Client: The target is a carboxymuconolactone decarboxylase family protein from Xanthobacter oligotrophicus.

Target sequence: MSVQALASSPAQDAGTALTPSERDRYDANYIALFGDVSENAHRRWEVTDRLGRTDLVRLIEDLRIKAIHENSLGIKVQQLVQFGQLVALGKKPAAEHHAQAALKAGATVDELLGVVETAFITGGVPAYSLGIEIIAALEPAPAR

Starting nanobody, numbered sequentially: EVQLVESGGGLVQAGGSLRLSCVASGITISNKFMAWYRQPPGNERDWVATITRDYTNYADSVKGRFTVSRDNAKNTLYLQMNSLEPEDTATYYCWDVTGDIWGQGTLVTVSS

The two are predicted to dock like this:
Amino acid sequence: MSVQALASSPAQDAGTALTPSERDRYDANYIALFGDVSENAHRRWEVTDRLGRTDLVRLIEDLRIKAIHENSLGIKVQQLVQFGQLVALGKKPAAEHHAQAALKAGATVDELLGVVETAFITGGVPAYSLGIEIIAALEPAPAR
Amino acid sequence: EVQLVESGGGLVQAGGSLRLSCVASGITISNKFMAWYRQPPGNERDWVATITRDYTNYADSVKGRFTVSRDNAKNTLYLQMNSLEPEDTATYYCWDVTGDIWGQGTLVTVSS
């Protein structure tokens, strides 16, 4: 039996593949954060469904939903923290997505800059330079 | 014991407005990750709108016409639907995404 807090019930998931209801639920999180489904998540689900390794995907997606939406920080601050962590780890595409999610949640460019300055303390000039590059790409506002 | 109950559906002419309600019992919906979905006759469920602790989000097909909101004192989620079109005909469901609890749905029919 998978972890009770994360699992749907074993009664409706007799197989290894994500059900349509589970996919809808996980997609709802990406839509809430980014405004669209995640092509990368769909590719991961398709691969793990095909290979019979879906149990971990359920745990990861359920944990992600809980950690973001039941977080005591609120979504804005949680996304700012996640943005800073990804900047410090040097993960540009993910950091870009979470900068946009933070803005969607009401963060300002000044707050993103503060996070990048904080990431400098942890990750040095490479983290700072990456964060500045990401912020610079947010201007001008119309299309990006 | 936890329930979401939608109401406010009905027959309306194109261009009209409806306000759907979703009353929660057994849970408190303030700050929860909630959504509205709809299922047109004979089709898959489509996402309509999401409300999180901090913001709202809308499908492109309803953006500018529909508004999701909640009244914490009444433990109720709302969907205000304006400028309704025949394509909006569907059964509308509210959903507690975090708890994975669906309402029973309320039918909206938009006639030309």
């Amino acid at each position: 039996m998978s972890v009770q807090a994360l699992a749907s019930s074993p009664a409706q998931d007799a197989g290894t593949a994500l059900t349509p209801s589970e996919r809808d639920r996980y997609d709802a999180n990406y839509i809430a954060l980014f405004g669209d489904v995640s092509e990368n998540a769909h590719r991961r689900w398709e691969v793990t469904d095909r290979l019979g390794r879906t149990d971990l995907v359920r745990l990861i997606e359920d944990l992600r939903i809980k950690a973001i939406h039941e977080n005591s920080l609120g979504i804005k601050v949680q996304q700012l923290v996640q943005f800073g962590q990804l900047v410090a780890l040097g993960k540009k595409p993910a950091a870009e997505h979470h900068a946009q999610a933070a803005l969607k949640a009401g963060a300002t460019v000044d707050e993103l800059l503060g996070v990048v300055e904080t990431a400098f303390i942890t990750g040095g000039v490479p983290a700072y330079s990456l964060g500045i590059e990401i912020i610079a790409a947010l201007e001008p506002a119309p299309a990006r | 014991e936890v329930q979401l109950v939608e109401s406010g559906g009905g027959l309306v002419q194109a261009g009209g407005s409806l306000r759907l309600s979703c009353v929660a019992s057994g849970i408190t919906i303030s700050n929860k990750f909630m959504a509205w979905y709809r299922q047109p006759p004979g089709n898959e469920r489509d996402w309509v709108a999401t409300i999180t602790r901090d913001y709202t989000n809308y499908a492109d097909s309803v953006k500018g016409r529909f508004t999701v909101s909640r009244d914490n004192a009444k433990n109720t989620l709302y969907l205000q639907m304006n400028s309704l079109e025949p394509e909006d005909t569907a059964t509308y469901y509210c959903w507690d995404v975090t708890g994975d609890i669906w309402g029973q749905g309320t039918l909206v029919t938009v006639s030309s």

Consultant: All structures, and all verdicts on whether binding rises, falls or holds, are computed rather than measured.

Client: The first step is T98W in CDR3, where the binder's Thr98 hydrogen-bonds through its backbone to target Arg25. Does it improve predicted binding?

Consultant: Yes, greatly. Trp98 loses that bond but lies against target Arg25 and Ile65, and contacts shift elsewhere too. Its broad ring probably covers nonpolar surface beyond threonine's reach. This becomes the parent, the design that further mutations build on.

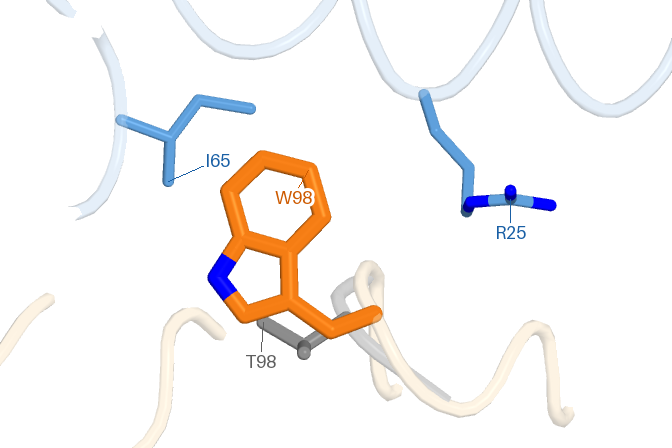
T98W beside target Arg25 and Ile65, with the old side chain gray, the new one orange and target residues blue. Each close-up shows one of several predicted models, with close polar atoms joined by dashes; the text counts only contacts that most of the models share.

Client: Tyr55 in CDR2 hydrogen-bonds to the backbone of target Ala32 and Leu33, touching both along with Ile75 and Ala105. After Y55L, is binding expected to be tighter or looser?

Consultant: Far looser, with no reliable bound arrangement. Leucine keeps hydrophobic character but lacks the ring and hydroxyl that probably anchor this loop.

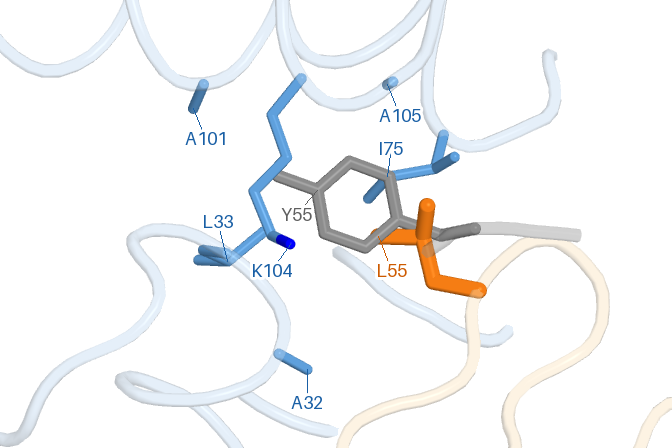
Y55L among target Ala32, Leu33, Ile75 and Ala105.

Client: Val97 in CDR3 rests on target Arg25 and Ala28. Is V97I predicted to strengthen or weaken binding?

Consultant: To weaken it sharply. The binder no longer docks convincingly, and the contacts don't explain why an added methyl group costs so much.

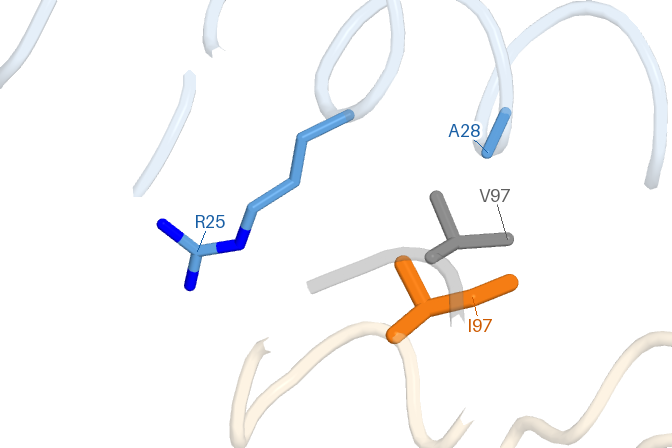
V97I beside target Arg25 and Ala28.

Client: The parent's Trp98 covers target Arg25 and Ile65. Is it true that W98Q would leave binding unaffected?

Consultant: No, predicted binding drops. Gln98 hydrogen-bonds to target Glu70 and, through its backbone, to Arg25, but these bonds apparently cannot replace the ring's packing. Trp98 stays.

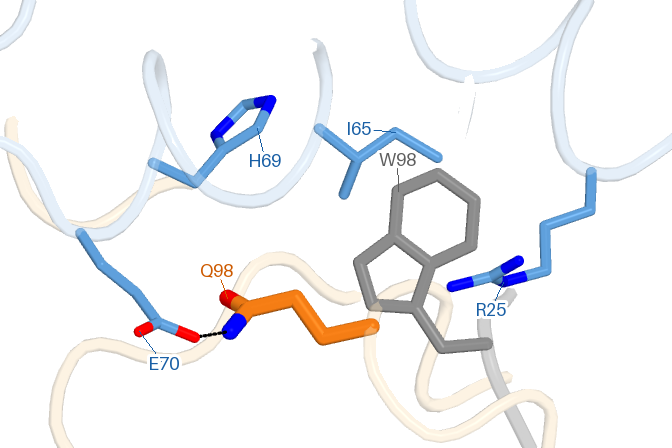
W98Q near target Arg25, Ile65, His69 and Glu70.

Client: Phe33 in CDR1 touches target Ala28, Asn29, Ala32 and His69, while Trp95 in CDR3 meets target Asp24, Arg25 and Ala28. Hypothetically, would F33T with W95E make binding worse or better?

Consultant: Much worse in the prediction, which finds no dependable complex. Removing both rings likely uncovers the target helix they share, though neither mutation can be blamed alone.

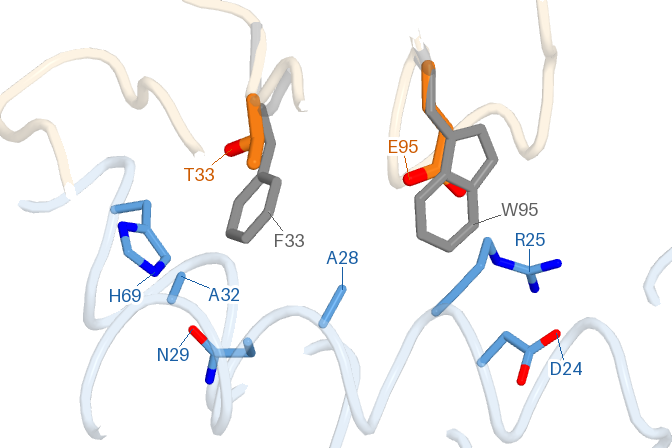
F33T and W95E with target Asp24, Arg25, Ala28, Asn29, Ala32 and His69.

Client: Y55F removes the hydroxyl from binder Tyr55, which bonds to the target backbone at Ala32 and Leu33. Is it predicted to improve on the parent?

Consultant: No, it is a large setback, and the binder's placement becomes uncertain. Since the ring remains, the hydroxyl's hydrogen bonding appears to be what is missing.

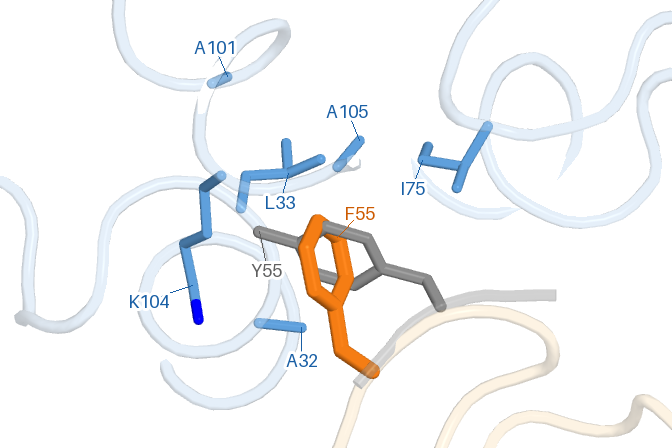
Y55F among target Ala32, Leu33, Ile75 and Ala105.

Client: Asp100 in CDR3 hydrogen-bonds to target Ser21 and leans on Arg25. Does D100Y improve predicted binding?

Consultant: No, it makes it far worse, with no credible docking. A small acidic group plausibly suits the neighboring hydroxyl and positive charge better than a bulky neutral ring.

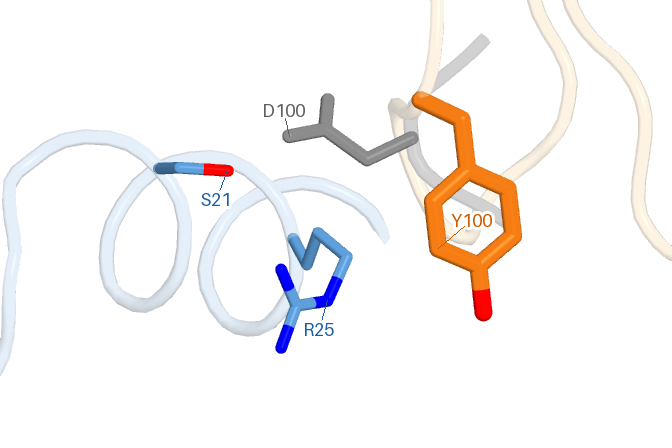
D100Y beside target Ser21 and Arg25.

Client: Thr52 in CDR2 touches target His69, and binder Trp98 touches target Arg25 and Ile65. After T52Y with W98S, is the modelled hold tighter or looser?

Consultant: Much looser, and no clear binding mode emerges. Tyrosine may crowd the histidine while serine gives up the tryptophan's packing, but their effects aren't separated.

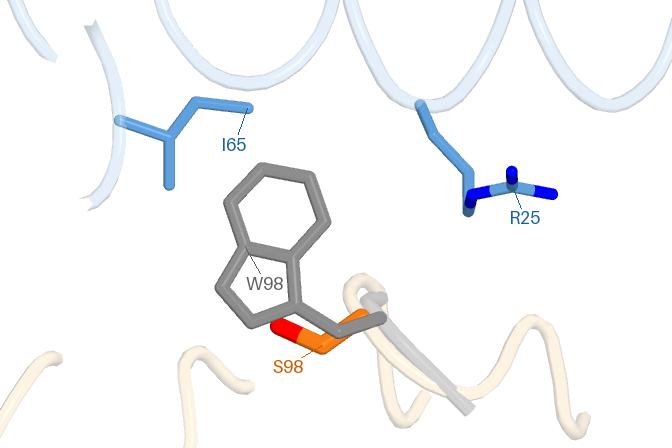
W98S beside target Arg25 and Ile65.

Client: Binder Thr28, in CDR1, has no lasting target contact, while Thr52 rests on target His69. Is T28D with T52S predicted to strengthen or weaken binding?

Consultant: To strengthen it, so both join the parent. Ser52 hydrogen-bonds to target His69 and Asp28 stays unengaged, while binder Asp54 lets go of target Ile75. The new bond may help, but the credit belongs to the pair.

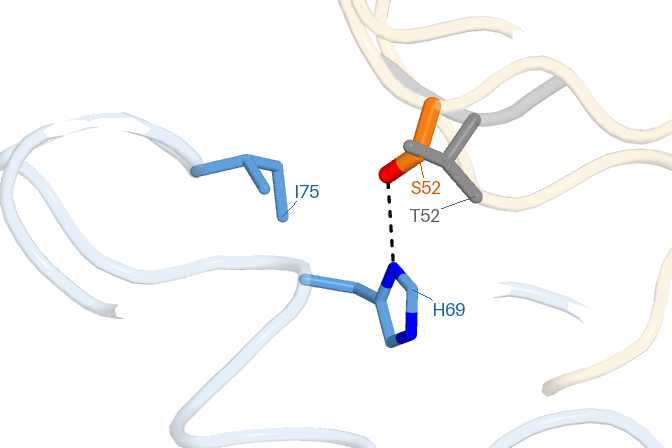
T52S beside target His69 and Ile75.

Client: Arg53 in CDR2 hydrogen-bonds to the backbone of target Asn71. Would R53G leave binding unaffected?

Consultant: No, predicted binding rises, and the mutation is kept. Gly53 makes no consistent target contact, so contacts don't explain the gain. Glycine's backbone freedom may let the loop settle more comfortably.

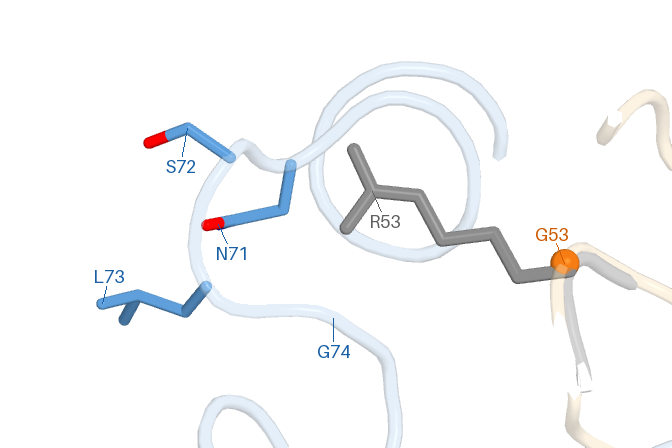
R53G near target Asn71, Ser72, Leu73 and Gly74.

Client: Binder Ser52 bonds to target His69. Trp98 now lies against target Asp62, Ile65 and Lys66, with its backbone bonded to Arg25. Would reverting both, with S52T and W98T, be worse or better?

Consultant: Far worse, as modelled. Thr52 still bonds to target His69, and Thr98 keeps the backbone bond while touching target Ile65 and Glu70. The lost ring is the likelier cause, given the first step, though this pair doesn't isolate it.

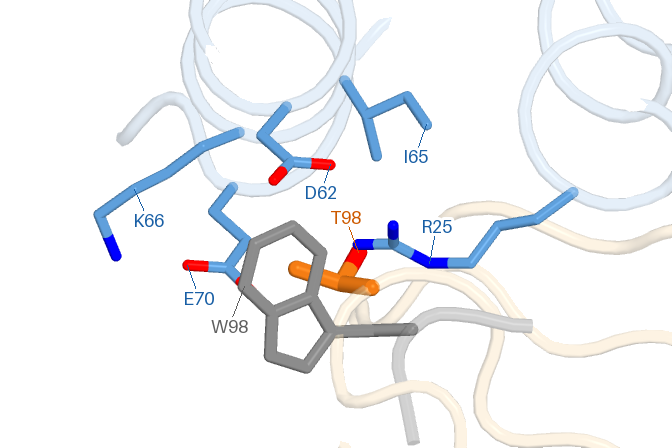
W98T among target Arg25, Asp62, Ile65, Lys66 and Glu70.

Client: Binder Val97 now touches target Ala28 and bonds through its backbone to Arg25. Is V97I predicted to improve on this parent?

Consultant: No, it is roughly equal, so valine stays. Ile97 makes the same contacts. The mutation fares badly in the earlier parent, suggesting that tolerance depends on the rest of the binder.

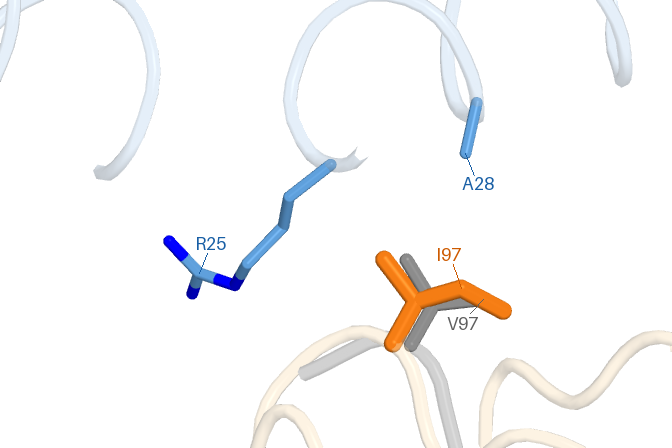
V97I with target Arg25 and Ala28.

Client: Does V97L, replacing the same valine beside target Ala28 and Arg25, improve predicted binding?

Consultant: No, it makes it worse. Leu97 keeps the backbone bond but trades packing against target Ala28 for Arg25 and Ile65. Binder Asp100 and Phe33 lose their respective packing against those two, so leucine may be displacing its neighbors.

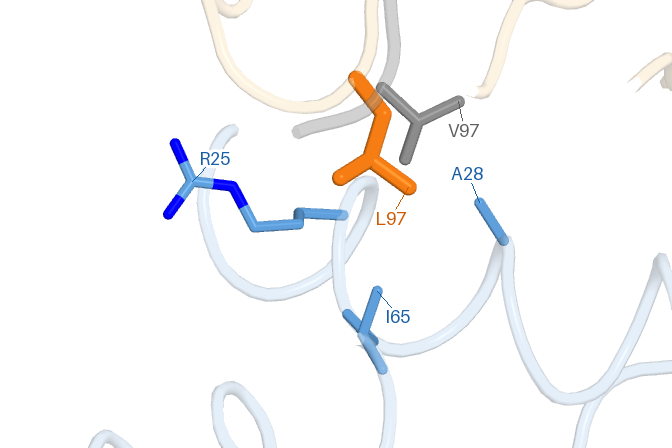
V97L near target Arg25, Ala28 and Ile65.

Client: Binder Tyr55 bonds to the backbone of target Ala32 and touches Ala32, Ile75, Lys104 and Ala105. After Y55E, is expected binding tighter or looser?

Consultant: Far looser. Glu55 forms a salt bridge with target Lys104 and still reaches Ile75 and Ala105, but loses Ala32. Charge pairing seems a poor substitute for a ring that places a hydroxyl at the target backbone.

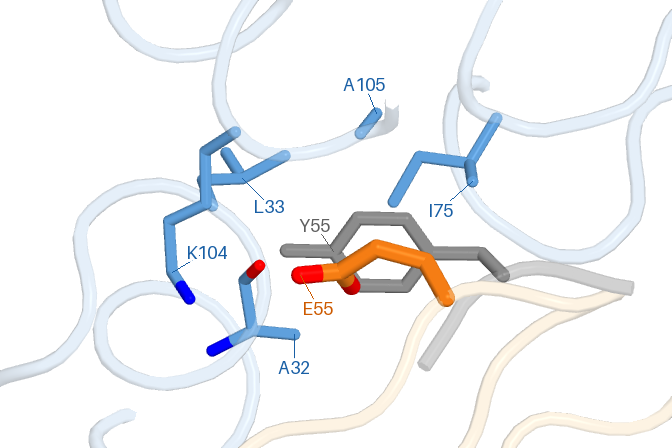
Y55E among target Ala32, Ile75, Lys104 and Ala105.

Client: Binder Val97 meets target Ala28, Trp98 meets target Asp62, Ile65 and Lys66, and both backbones bond to target Arg25. Is V97Y with W98I predicted to strengthen or weaken binding?

Consultant: To weaken it severely, leaving no trustworthy complex. Tyrosine may be too large for its spot, isoleucine too small for its own, or both.

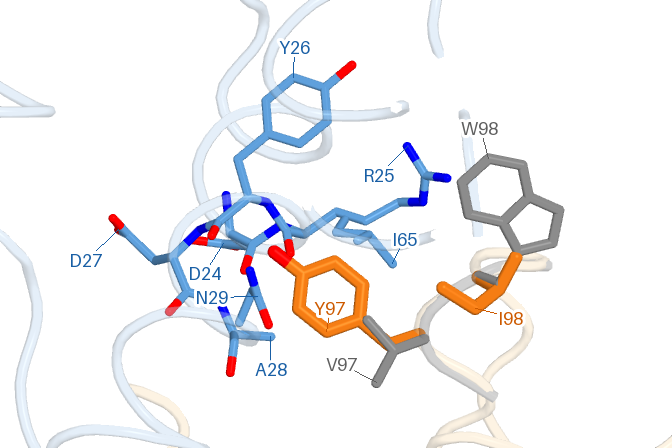
V97Y and W98I near target Asp24, Arg25, Ala28, Asn29 and Ile65.

Client: In CDR2, Ser52 bonds to target His69 and Thr56 only grazes target Lys104. Is it true that S52G with T56S would leave binding unaffected?

Consultant: No, predicted binding falls steeply. Neither new residue holds a contact, the binder shifts, and its Thr50 and Tyr55 lose their packing and hydrogen bond, respectively, to target Ala32. Losing the Ser52 hydroxyl may unseat the loop, though T56S could contribute.

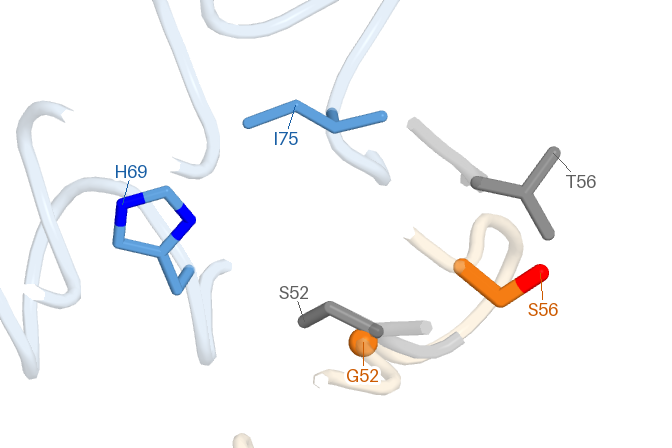
S52G and T56S with target His69 and Ile75.

Client: Which design comes out best overall?

Consultant: The one carrying T28D, T52S, R53G and T98W. It is predicted to bind far better than the start, with a confidently modelled interface.

Its sequence: EVQLVESGGGLVQAGGSLRLSCVASGIDISNKFMAWYRQPPGNERDWVATISGDYTNYADSVKGRFTVSRDNAKNTLYLQMNSLEPEDTATYYCWDVWGDIWGQGTLVTVSS

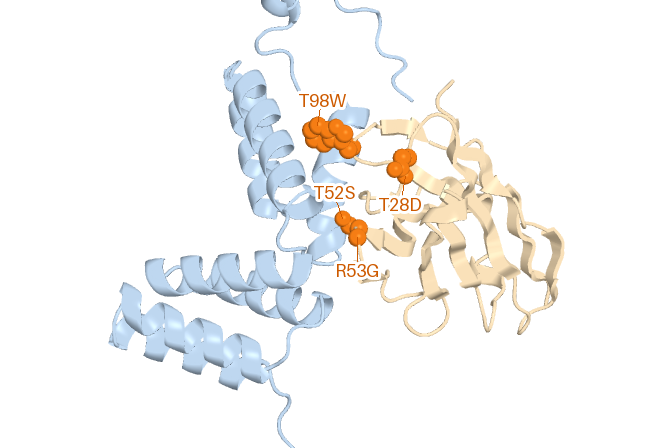
The final complex, with the target pale blue, the binder pale orange and side chains that differ from the start as orange spheres.

Client: What does this target want from a binder?

Consultant: The predictions favor aromatic rings against its helices, supported by well-placed hydrogen bonds. The clearest cases are tryptophan at binder position 98, against target Ile65, and tyrosine at 55, bonding to the backbone of target Ala32. Binder Phe33 and Trp95 also appear important, though they are only changed together.

Elsewhere on the binder, the predictions favor compact residues: serine at 52 facing target His69, glycine at 53, valine at 97 over target Ala28, and aspartate at 100 by target Ser21 and Arg25. They argue against stripping away the rings, removing the Tyr55 hydroxyl, or adding bulk at 97 or 100. A new hydrogen bond or salt bridge is not expected to repay the loss of a well-seated aromatic side chain here.